The binder covers a patch of a bacterial ABC transporter domain-containing protein where a long loop, with exposed backbone and aromatic side chains, runs beside helices bearing both hydrophobic and charged residues.

Target sequence: MLSITGLSKTYDNGVHALQDVDLSIGKGMFGLLGPNGAGKSSLMRTIATLQSADSGSITFDGIDVFKDPQALRQRLGYLPQDFGVYPRVSAYDLLDHMAVLKGIHNKAERKESVEGLLAHTNLYQHRSKAVSGFSGGMRQRFGIAQALLGDPDLLIVDEPTAGLDPEERNRFHNLLVSLGEQKVVILSTHIVEDVAELCPNMAVLAGGKILLEGNPIALTDKLQGQIWRKAMSQEEAQELEPQLPVISKRLFAGKTILHVIAEQAPQGFEASNANLEDVYFSTLLNHRNSQVA

The starting design is a helical minibinder of 84 residues: MSEIEEFKEIEQRIIKEVLPKYVEESGKYLDFSGMTKEDLKEVFKEAFELVKEKYPELFEDEEEIRSYLAFIFQQLIFGNVELN

Co-folded model of the target and the binder:
């Protein structure tokens, strides 16, 4: 159980990166959604003991993260969005070295751990290849393998599917699902579909604040019957957008499609099934409207 | 000496020659809890210049050095690395 209470952080440039954040995260996949600059990285770095907080507390299974960061790090696996590797070193040799760095000095124990992690991530057949030459999908699976060294109970995964093709993304998703059975897994992403597919629990973070949390299916069900759409010209969309509670617009076949949230259809709009993207964007719209007041 | 052994040597050199100016030891481990954002920038800069000066033939370009150093600092901070 990861518990975050009243967590706040203001950077030297005056940015309120985190503002009174409260979260409780148990075993399973947890999705942290938010736009870039929302505070996702600040929150992940604070949990991972990479930065301090101005106030508040974080506990994991009774460990006070700020008072005993070393105890937390022994139970933490972290996959940053970008990570480095030794040039021209094989996956096996790099994981073996990382195991030594974590204090696994017995050769037989290391061999079992390294081979087990390579097998679990479907990289065993590539164990002799240099990690620097891996495809994007293979590199991300290697990142999980290194994050799992020492069998951590808390795993933080930051924007892991950026740049993956659909097949690689699916393989990575299957790996992540298997981890959630035994671990607290936090998936930090701006990709709504990843959260919808993987996470039984989620939160939306924007402006350093938790705006919404819950189960994606339940949150989506609350919006059914409230989402409306209309295809129109760009000029018509520009005229209508300030007058309607627009949650999204996109181009399709040369037309602009507006999605709005309302109890009844605006003139010319038709019903649209709600999805998690609608939850996300309506939450952001409500936040922006409250900031104006 | 194999390439991996040279990379391990650089790692040890950073631990012994660069980090002590910025990081304290706590038993078998380095203690990063007191490191400021500015300290981290200076540590990275100093490590980068050491590698660029002493080991230029191991790396194809500066981005490869930065990738290597990102690995080192990730392992030192998150890997719970034991000192010998």
């Amino acid at each position: 159980m990861l518990s975050i209470t009243g967590l706040s952080k203001t950077y030297d440039n005056g940015v309120h990166a985190l503002q009174d954040v409260d979260l409780s995260i148990g075993k399973g996949m947890f999705g942290l959604l938010g736009p870039n600059g929302a505070g996702k990285s600040s929150l992940m770095r604070t949990i991972a003991t990479l930065q301090s907080a101005d106030s508040g507390s974080i506990t994991f299974d009774g460990i006070d993260v700020f008072k005993d960061p070393q105890a937390l790090r022994q139970r933490l696996g972290y996959l940053p969005q970008d990570f480095g590797v030794y040039p021209r070193v094989s996956a096996y040799d790099l994981l073996d070295h990382m195991a030594v760095l974590k204090g696994i000095h017995n050769k037989a124990e290391r061999k079992e751990s390294v081979e087990g992690l390579l097998a679990h991530t479907n990289l065993y057949q590539h164990r002799s290849k240099a990690v620097s030459g891996f495809s994007g999908g293979m590199r991300q699976r290697f990142g999980i393998a290194q994050a799992l060294l020492g069998d951590p109970d808390l795993l933080i995964v930051d924007e892991p599917t950026a740049g993956l093709d659909p097949e690689e993304r699916n393989r990575f998703h299957n790996l992540l699902v298997s981890l959630g059975e035994q671990k607290v897994v936090i998936l930090s992403t701006h990709i709504v579909e990843d959260v919808a597919e993987l996470c039984p629990n989620m939160a939306v973070l924007a402006g350093g604040k938790i705006l919404l949390e819950g189960n994606p299916i339940a949150l989506t069900d609350k919006l059914q019957g409230q989402i409306w759409r209309k295809a129109m010209s760009q000029e018509e969309a520009q005229e209508l957008e300030p007058q309607l509670p627009v949650i999204s617009k996109r181009l399709f076949a040369g037309k602009t499609i507006l999605h709005v949230i309302a109890e009844q259809a605006p003139q010319g709009f038709e019903a649209s099934n709600a999805n998690l993207e609608d939850v996300y964007f309506s939450t952001l719209l409500n936040h922006r409207n409250s900031q104006v007041a | 000496m194999s390439e991996i052994e040279e990379f391990k040597e650089i790692e040890q050199r950073i631990i012994k020659e660069v980090l002590p100016k910025y990081v304290e030891e706590s038993g078998k481990y380095l203690d990063f809890s007191g490191m400021t954002k500015e300290d981290l920038k200076e540590v990275f800069k100093e490590a980068f210049e050491l590698v660029k000066e002493k080991y230029p033939e191991l790396f194809e370009d500066e981005e490869e050095i930065r990738s290597y150093l990102a690995f080192i600092f990730q392992q030192l901070i998150f890997g719970n690395v034991e000192l010998n």

All structures and binding outcomes here are computed predictions, not measurements. Each candidate is made from the working design, the best so far, and compared with it.

## Candidate 1: position 71

Phe71, in the binder's third helix, rests against target Gly84, Val85, Tyr86, Leu94 and Met98. Does Phe71 to Val raise predicted binding?

It doesn't; predicted binding is flat, and Phe71 stays. Valine keeps the loop contacts but falls short of target Leu94 and Met98, suggesting that reaching them adds little.

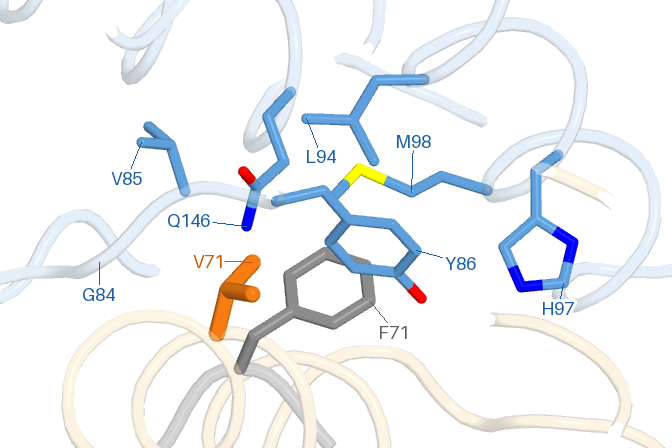
Phe71 to Val near target Gly84, Tyr86 and Met98, with the old side chain gray, the new one orange and target residues blue. In every panel, a dashed line is a polar contact in that particular model; some don't hold up in repeat predictions, and the text doesn't count them.

## Candidate 2: positions 29, 68 and 71

Binder Tyr29, in a loop, touches target Gln70. In the third helix, Tyr68 meets target Tyr86 and Pro87, beside the Phe71 patch. Would Tyr29 to Ser, Tyr68 to Ala and Phe71 to Asp make a stronger or weaker binder?

Far weaker, by prediction, and all are dropped. No reliable bound arrangement emerges. Removing aromatic surface while placing a charge near hydrophobic residues may be responsible, but no single mutation can be blamed.

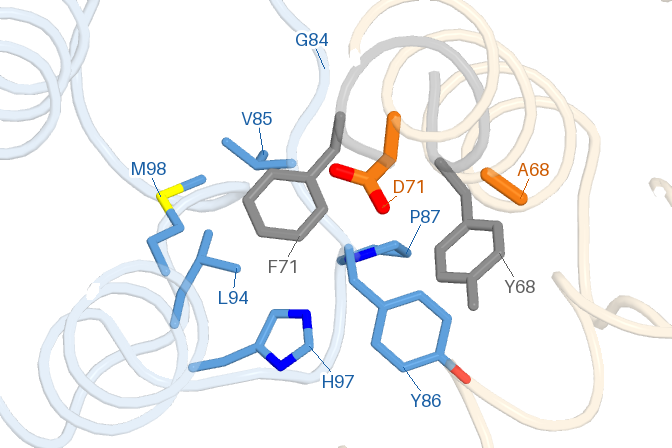
Phe71 to Asp and Tyr68 to Ala near target Tyr86, Pro87 and Met98.

## Candidate 3: positions 29, 67 and 80

Binder Tyr29 touches target Gln70, third-helix Ser67 hydrogen-bonds to the target's Val85 backbone, and loop residue Asn80 contacts target Gln70 and Gln74. Is binding preserved with Tyr29 to Gln, Ser67 to Asp and Asn80 to Asp?

Yes, it is essentially preserved in the model, and the working design stands. Gln29 only grazes the target, while Asp67 and Asp80 form salt bridges with target Arg139 and Lys102, respectively. Lost hydrogen bonds, including those of binder Glu11, may offset these gains.

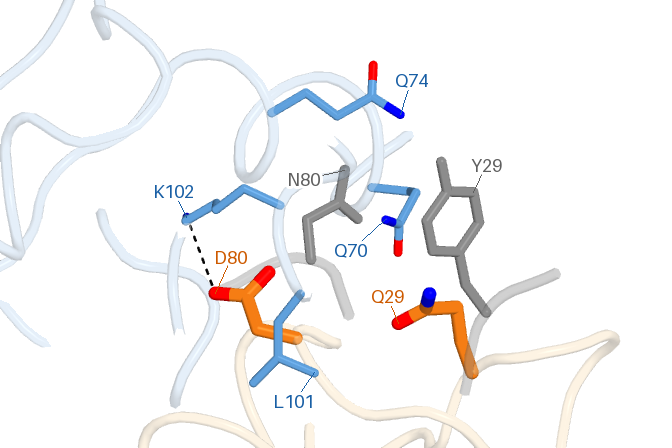
Asn80 to Asp and Tyr29 to Gln near target Gln70, Gln74 and Lys102.

## Candidate 4: position 74

The binder's own Gln74, in the third helix, lies against target Pro80. Could you say whether the binder attaches better after Gln74 to His?

Yes, it is predicted to attach better, and His74 is carried forward. Histidine sits against target Tyr78 and Pro80 and hydrogen-bonds to target Gln146 and the Tyr78 backbone. A flat ring with polar nitrogens probably suits a site offering both packing and polar partners.

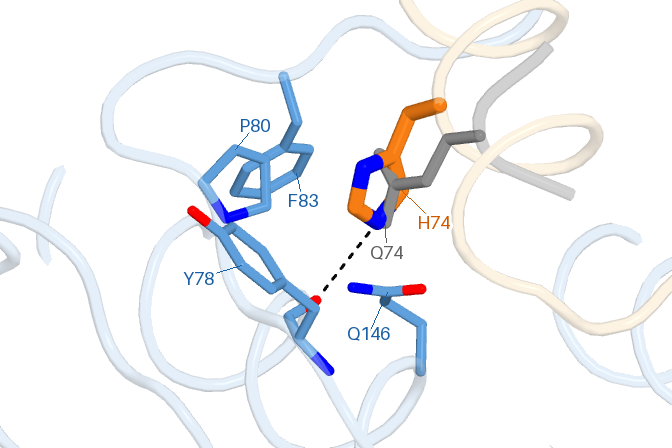
Gln74 to His near target Tyr78, Pro80 and Gln146.

## Candidate 5: position 37

Lys37, in the binder's second helix, has no lasting contact with the target. Is a colleague right to expect poorer binding from Lys37 to Glu?

No, computed binding is comparable, and the mutation is set aside. Glutamate finds no steady partner in this model either, which may be why reversing the charge matters little.

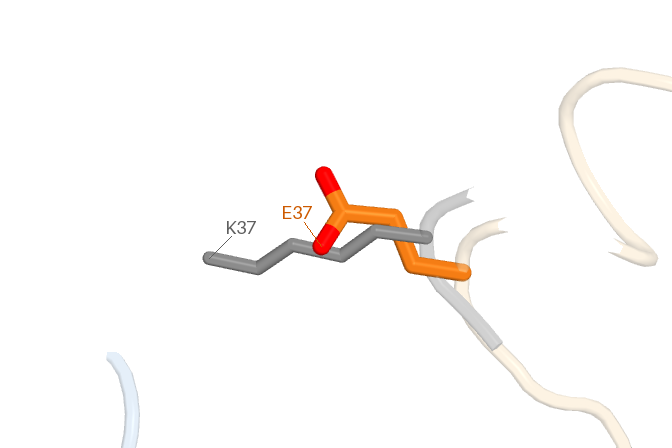
Lys37 to Glu, with no target residue close enough to draw.

## Candidate 6: position 64

Glu64, in the binder's third helix, touches target Pro87 and forms a salt bridge with target Arg88. Tighter or looser binding after Glu64 to Lys?

Much looser, the prediction says, so Glu64 stays. Lysine makes no steady contact, and backbone hydrogen bonds to target Val85 and Lys102 disappear elsewhere. A positive charge near the arginine probably turns attraction into repulsion.

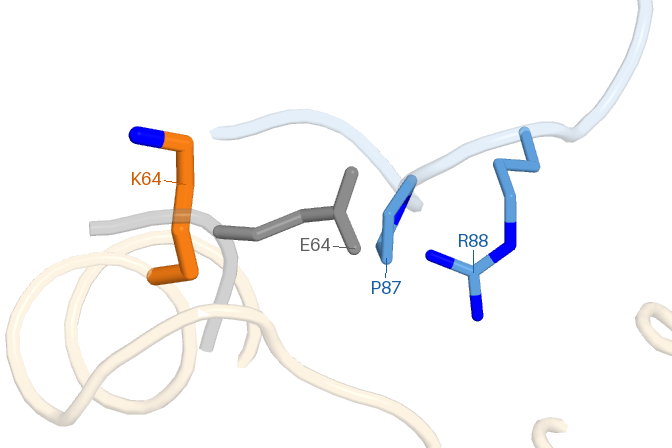
Glu64 to Lys near target Pro87 and Arg88.

## Candidate 7: positions 29, 58 and 78

In the binder's loops, Tyr29 touches target Gln70 and the Leu58 backbone bonds to target Arg88. Third-helix Phe78 nestles among target Ala48, Leu50 and Tyr78. Do Tyr29 to Arg, Leu58 to Glu and Phe78 to Leu raise binding?

They don't; they lower predicted binding and are discarded. Glu58 adds a salt bridge to target Arg88, but Arg29 only brushes the target and Leu78 loses target Ala48. Reduced packing may outweigh the new charge pair, though the effects cannot be separated.

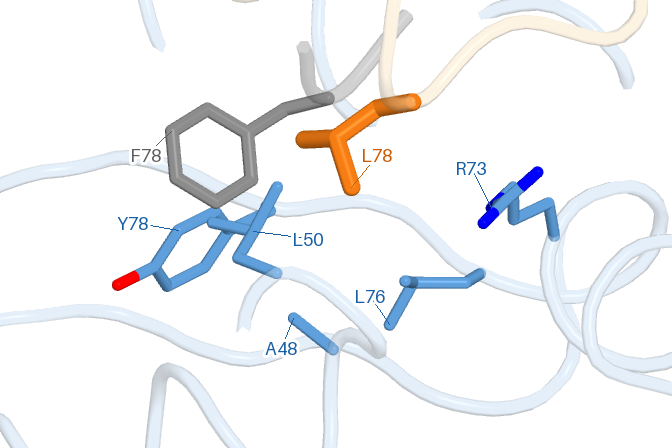
Phe78 to Leu near target Ala48, Leu50 and Tyr78.

## Candidate 8: positions 3, 29 and 64

Binder Glu3, in the first helix, and Glu64 both pair with target Arg88, while Tyr29 meets target Gln70. Would you call the result of Glu3 to Trp, Tyr29 to Gln and Glu64 to Gln stronger or weaker?

Weaker, as modelled, and none is kept. Trp3 leans on target Arg88, but both glutamines make only faint contact. Losing the salt bridges to that arginine is a plausible cause.

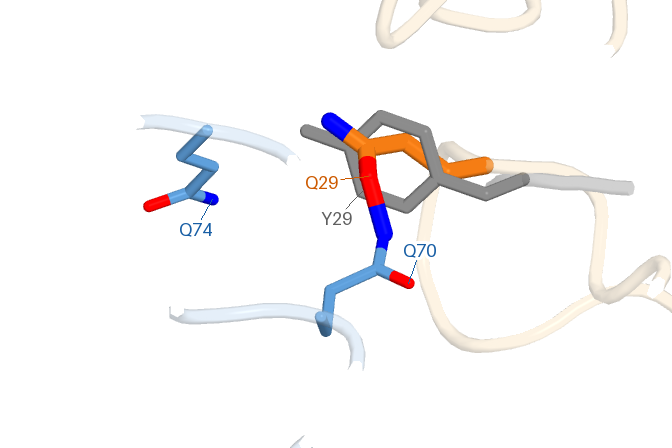
Tyr29 to Gln near target Gln70 and Gln74.

## Candidate 9: position 71

Binder Phe71 still spans from the target's Gly84, Val85 and Tyr86 to its Leu94 and Met98. Is binding preserved in the Phe71 to Asn variant?

Preserved and improved, by prediction, so Asn71 joins the working design. It touches target Gly84 and Tyr86 and hydrogen-bonds to the Gly84 backbone. Since valine brought no gain, the benefit probably comes from the amide pairing with exposed backbone more than from smaller size.

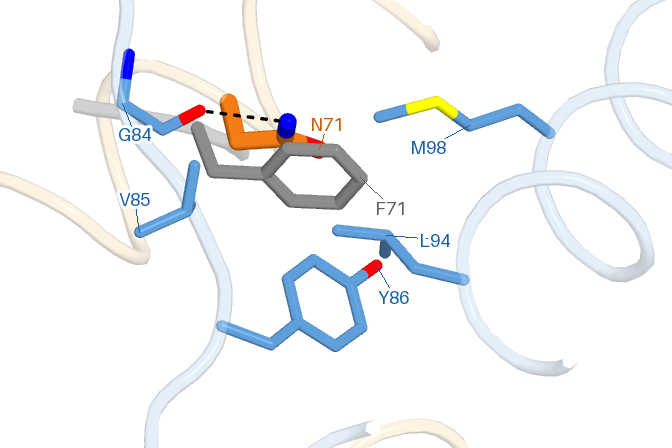
Phe71 to Asn near target Gly84, Val85 and Tyr86.

## Candidate 10: position 68

Binder Tyr68 rests on target Tyr86 and Pro87. Can you tell whether the binder attaches better after Tyr68 to Leu?

No, it is expected to attach less well, and Tyr68 remains. Leucine touches the same residues, but hydrogen bonds from binder Asn71 to target Gly84 and from binder Glu11 to target His97 vanish. The ring may help hold its neighbours in place.

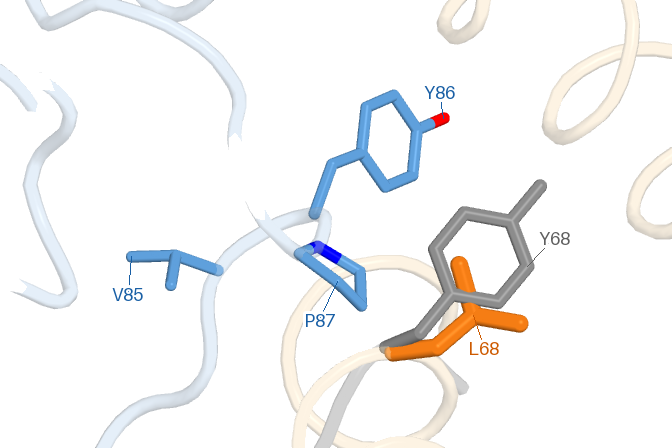
Tyr68 to Leu near target Val85, Tyr86 and Pro87.

## Candidate 11: position 74

In the working design, binder His74 lies against target Tyr78 and Pro80. Is it true, as a colleague thinks, that the His74 to Leu variant binds more poorly?

Yes, predicted binding falls sharply, and His74 is retained. Leucine keeps only target Pro80, and the binder shifts position. Hydrophobic bulk apparently cannot replace the flat, polar ring.

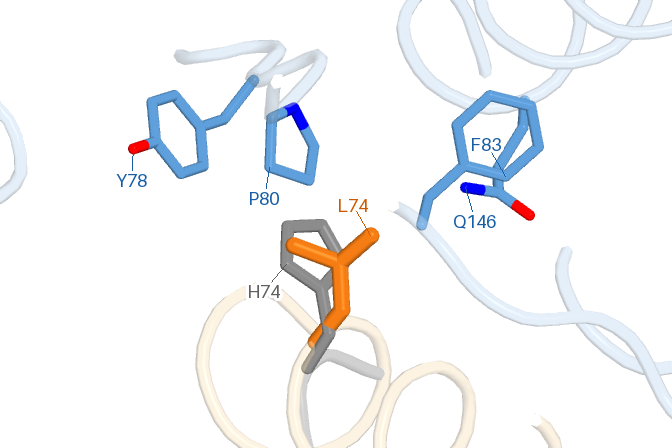
His74 to Leu near target Tyr78, Pro80 and Gln146.

## Candidate 12: positions 37, 70 and 75

Binder Lys37 has no steady partner. In the third helix, Ala70 grazes target Gly84, and Gln75 meets target Met98 and Leu101. Tighter or looser after Lys37 to Glu, Ala70 to Gln and Gln75 to Ala?

Tighter, in the prediction, and all three are carried forward. Glu37 now pairs with target Arg45, binder Gln70 skims the target loop, and Ala75 keeps target Met98. Binder Asn71 gains a hydrogen bond to target Gln146, and binder Leu76 reaches target Leu101. The helix may settle more snugly, but the credit belongs to the set, since Lys37 to Glu alone made little difference earlier.

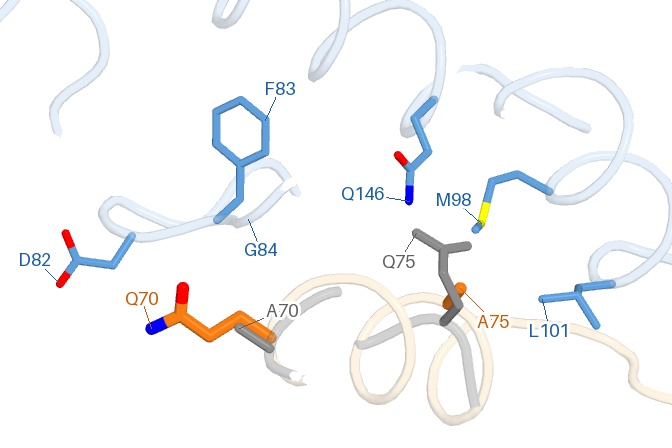
Gln75 to Ala and Ala70 to Gln near target Gly84, Met98 and Leu101.

## Candidate 13: positions 7, 31 and 81

Phe7, in the binder's first helix, contacts target Tyr86, Pro87 and Val89. In the binder's loops, Asp31 brushes target Gln70 and Val81 rests on target Leu101. Do Phe7 to Tyr, Asp31 to Asn and Val81 to Ala raise binding?

They don't; computed binding drops steeply, and none is adopted. Tyr7 keeps its packing and hydrogen-bonds to the target's Pro87 backbone, Asn31 stays marginal, and Ala81 bonds backbone to backbone with target Leu101. Burying a hydroxyl or losing valine's packing might be costly, but the contacts don't explain so large a fall.

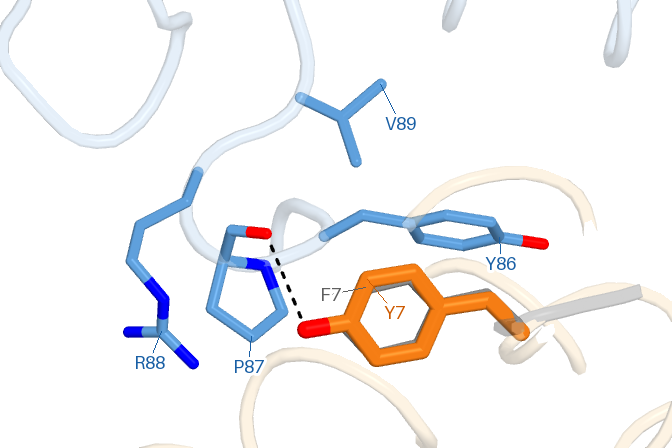
Phe7 to Tyr near target Tyr86, Pro87 and Val89.

## Candidate 14: positions 30, 67 and 71

Binder Leu30, in a loop, grazes target Gln70. Ser67 hydrogen-bonds to target Val85, and Asn71 to target Gly84 and Gln146. Would Leu30 to Val, Ser67 to Gln and Asn71 to Leu give a stronger or weaker binder?

Weaker, by prediction, so the working design stands. Val30 remains peripheral, and Gln67 bonds to target Val85 and Arg139. Leu71 restores phenylalanine's contacts but forfeits asparagine's hydrogen bonds, a likely cost, though it is not tested alone.

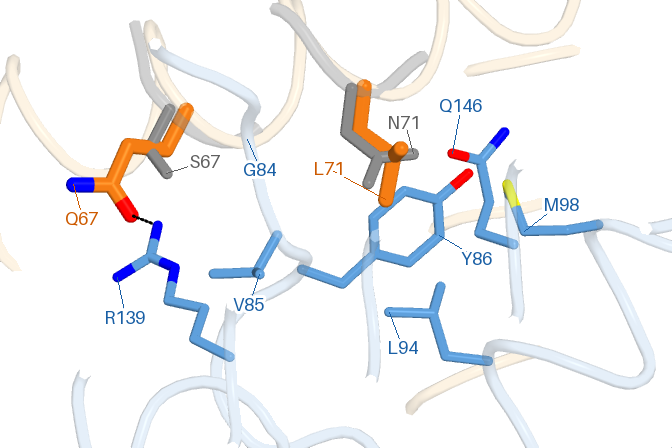
Asn71 to Leu and Ser67 to Gln near target Gly84, Val85, Arg139 and Gln146.

## Candidate 15: position 79

Binder Gly79, just past the third helix, lightly touches target Gln70, Gln74, Leu101 and Lys102. Is binding preserved after Gly79 to Val?

No, it is greatly reduced in the model, and Gly79 stays. Valine presses against target Leu101 and Lys102, while binder Leu76 loses target Leu101 and binder Phe78 loses target Arg73. The turn may need glycine's small size or backbone freedom.

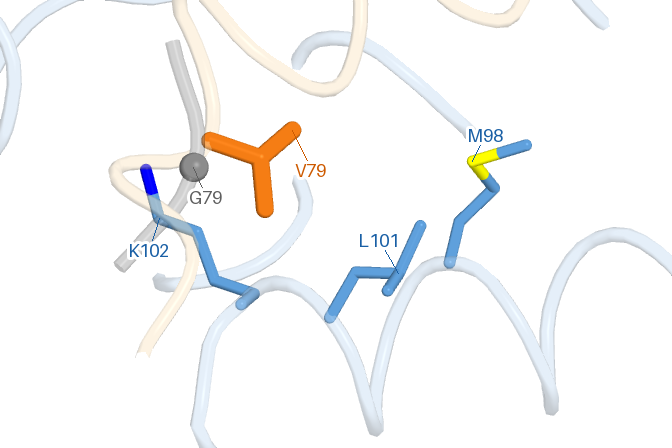
Gly79 to Val near target Met98, Leu101 and Lys102.

## The final design and what the target wants

The best design overall is candidate 12: MSEIEEFKEIEQRIIKEVLPKYVEESGKYLDFSGMTEEDLKEVFKEAFELVKEKYPELFEDEEEIRSYLQNIFHALIFGNVELN

It carries Lys37 to Glu, Ala70 to Gln, Phe71 to Asn, Gln74 to His and Gln75 to Ala, and is predicted to bind far better than the start.

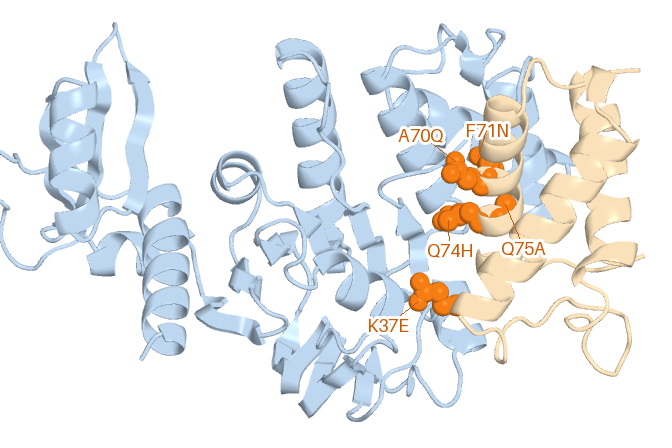
The final complex, with the target pale blue, the binder pale orange and side chains that differ from the start as orange spheres.

The predictions favor a third helix that combines packing with hydrogen bonds to exposed target backbone. The clearest cases are binder His74, against target Tyr78 and Pro80, and binder Asn71, at target Gly84 and Gln146. They also favor an aromatic ring at binder position 68 beside target Tyr86, glutamate at 64 near target Arg88, and glycine at 79.

Combined mutations give less certain support for keeping binder Glu3, Phe7, Phe78 and Val81, and for taking Glu37, Gln70 and Ala75 together. The predictions argue against a positive charge at 64, leucine at 68 or 74, and a branched side chain at 79. They also discourage trading established contacts for extra salt bridges, which repeatedly appear without any gain in predicted binding.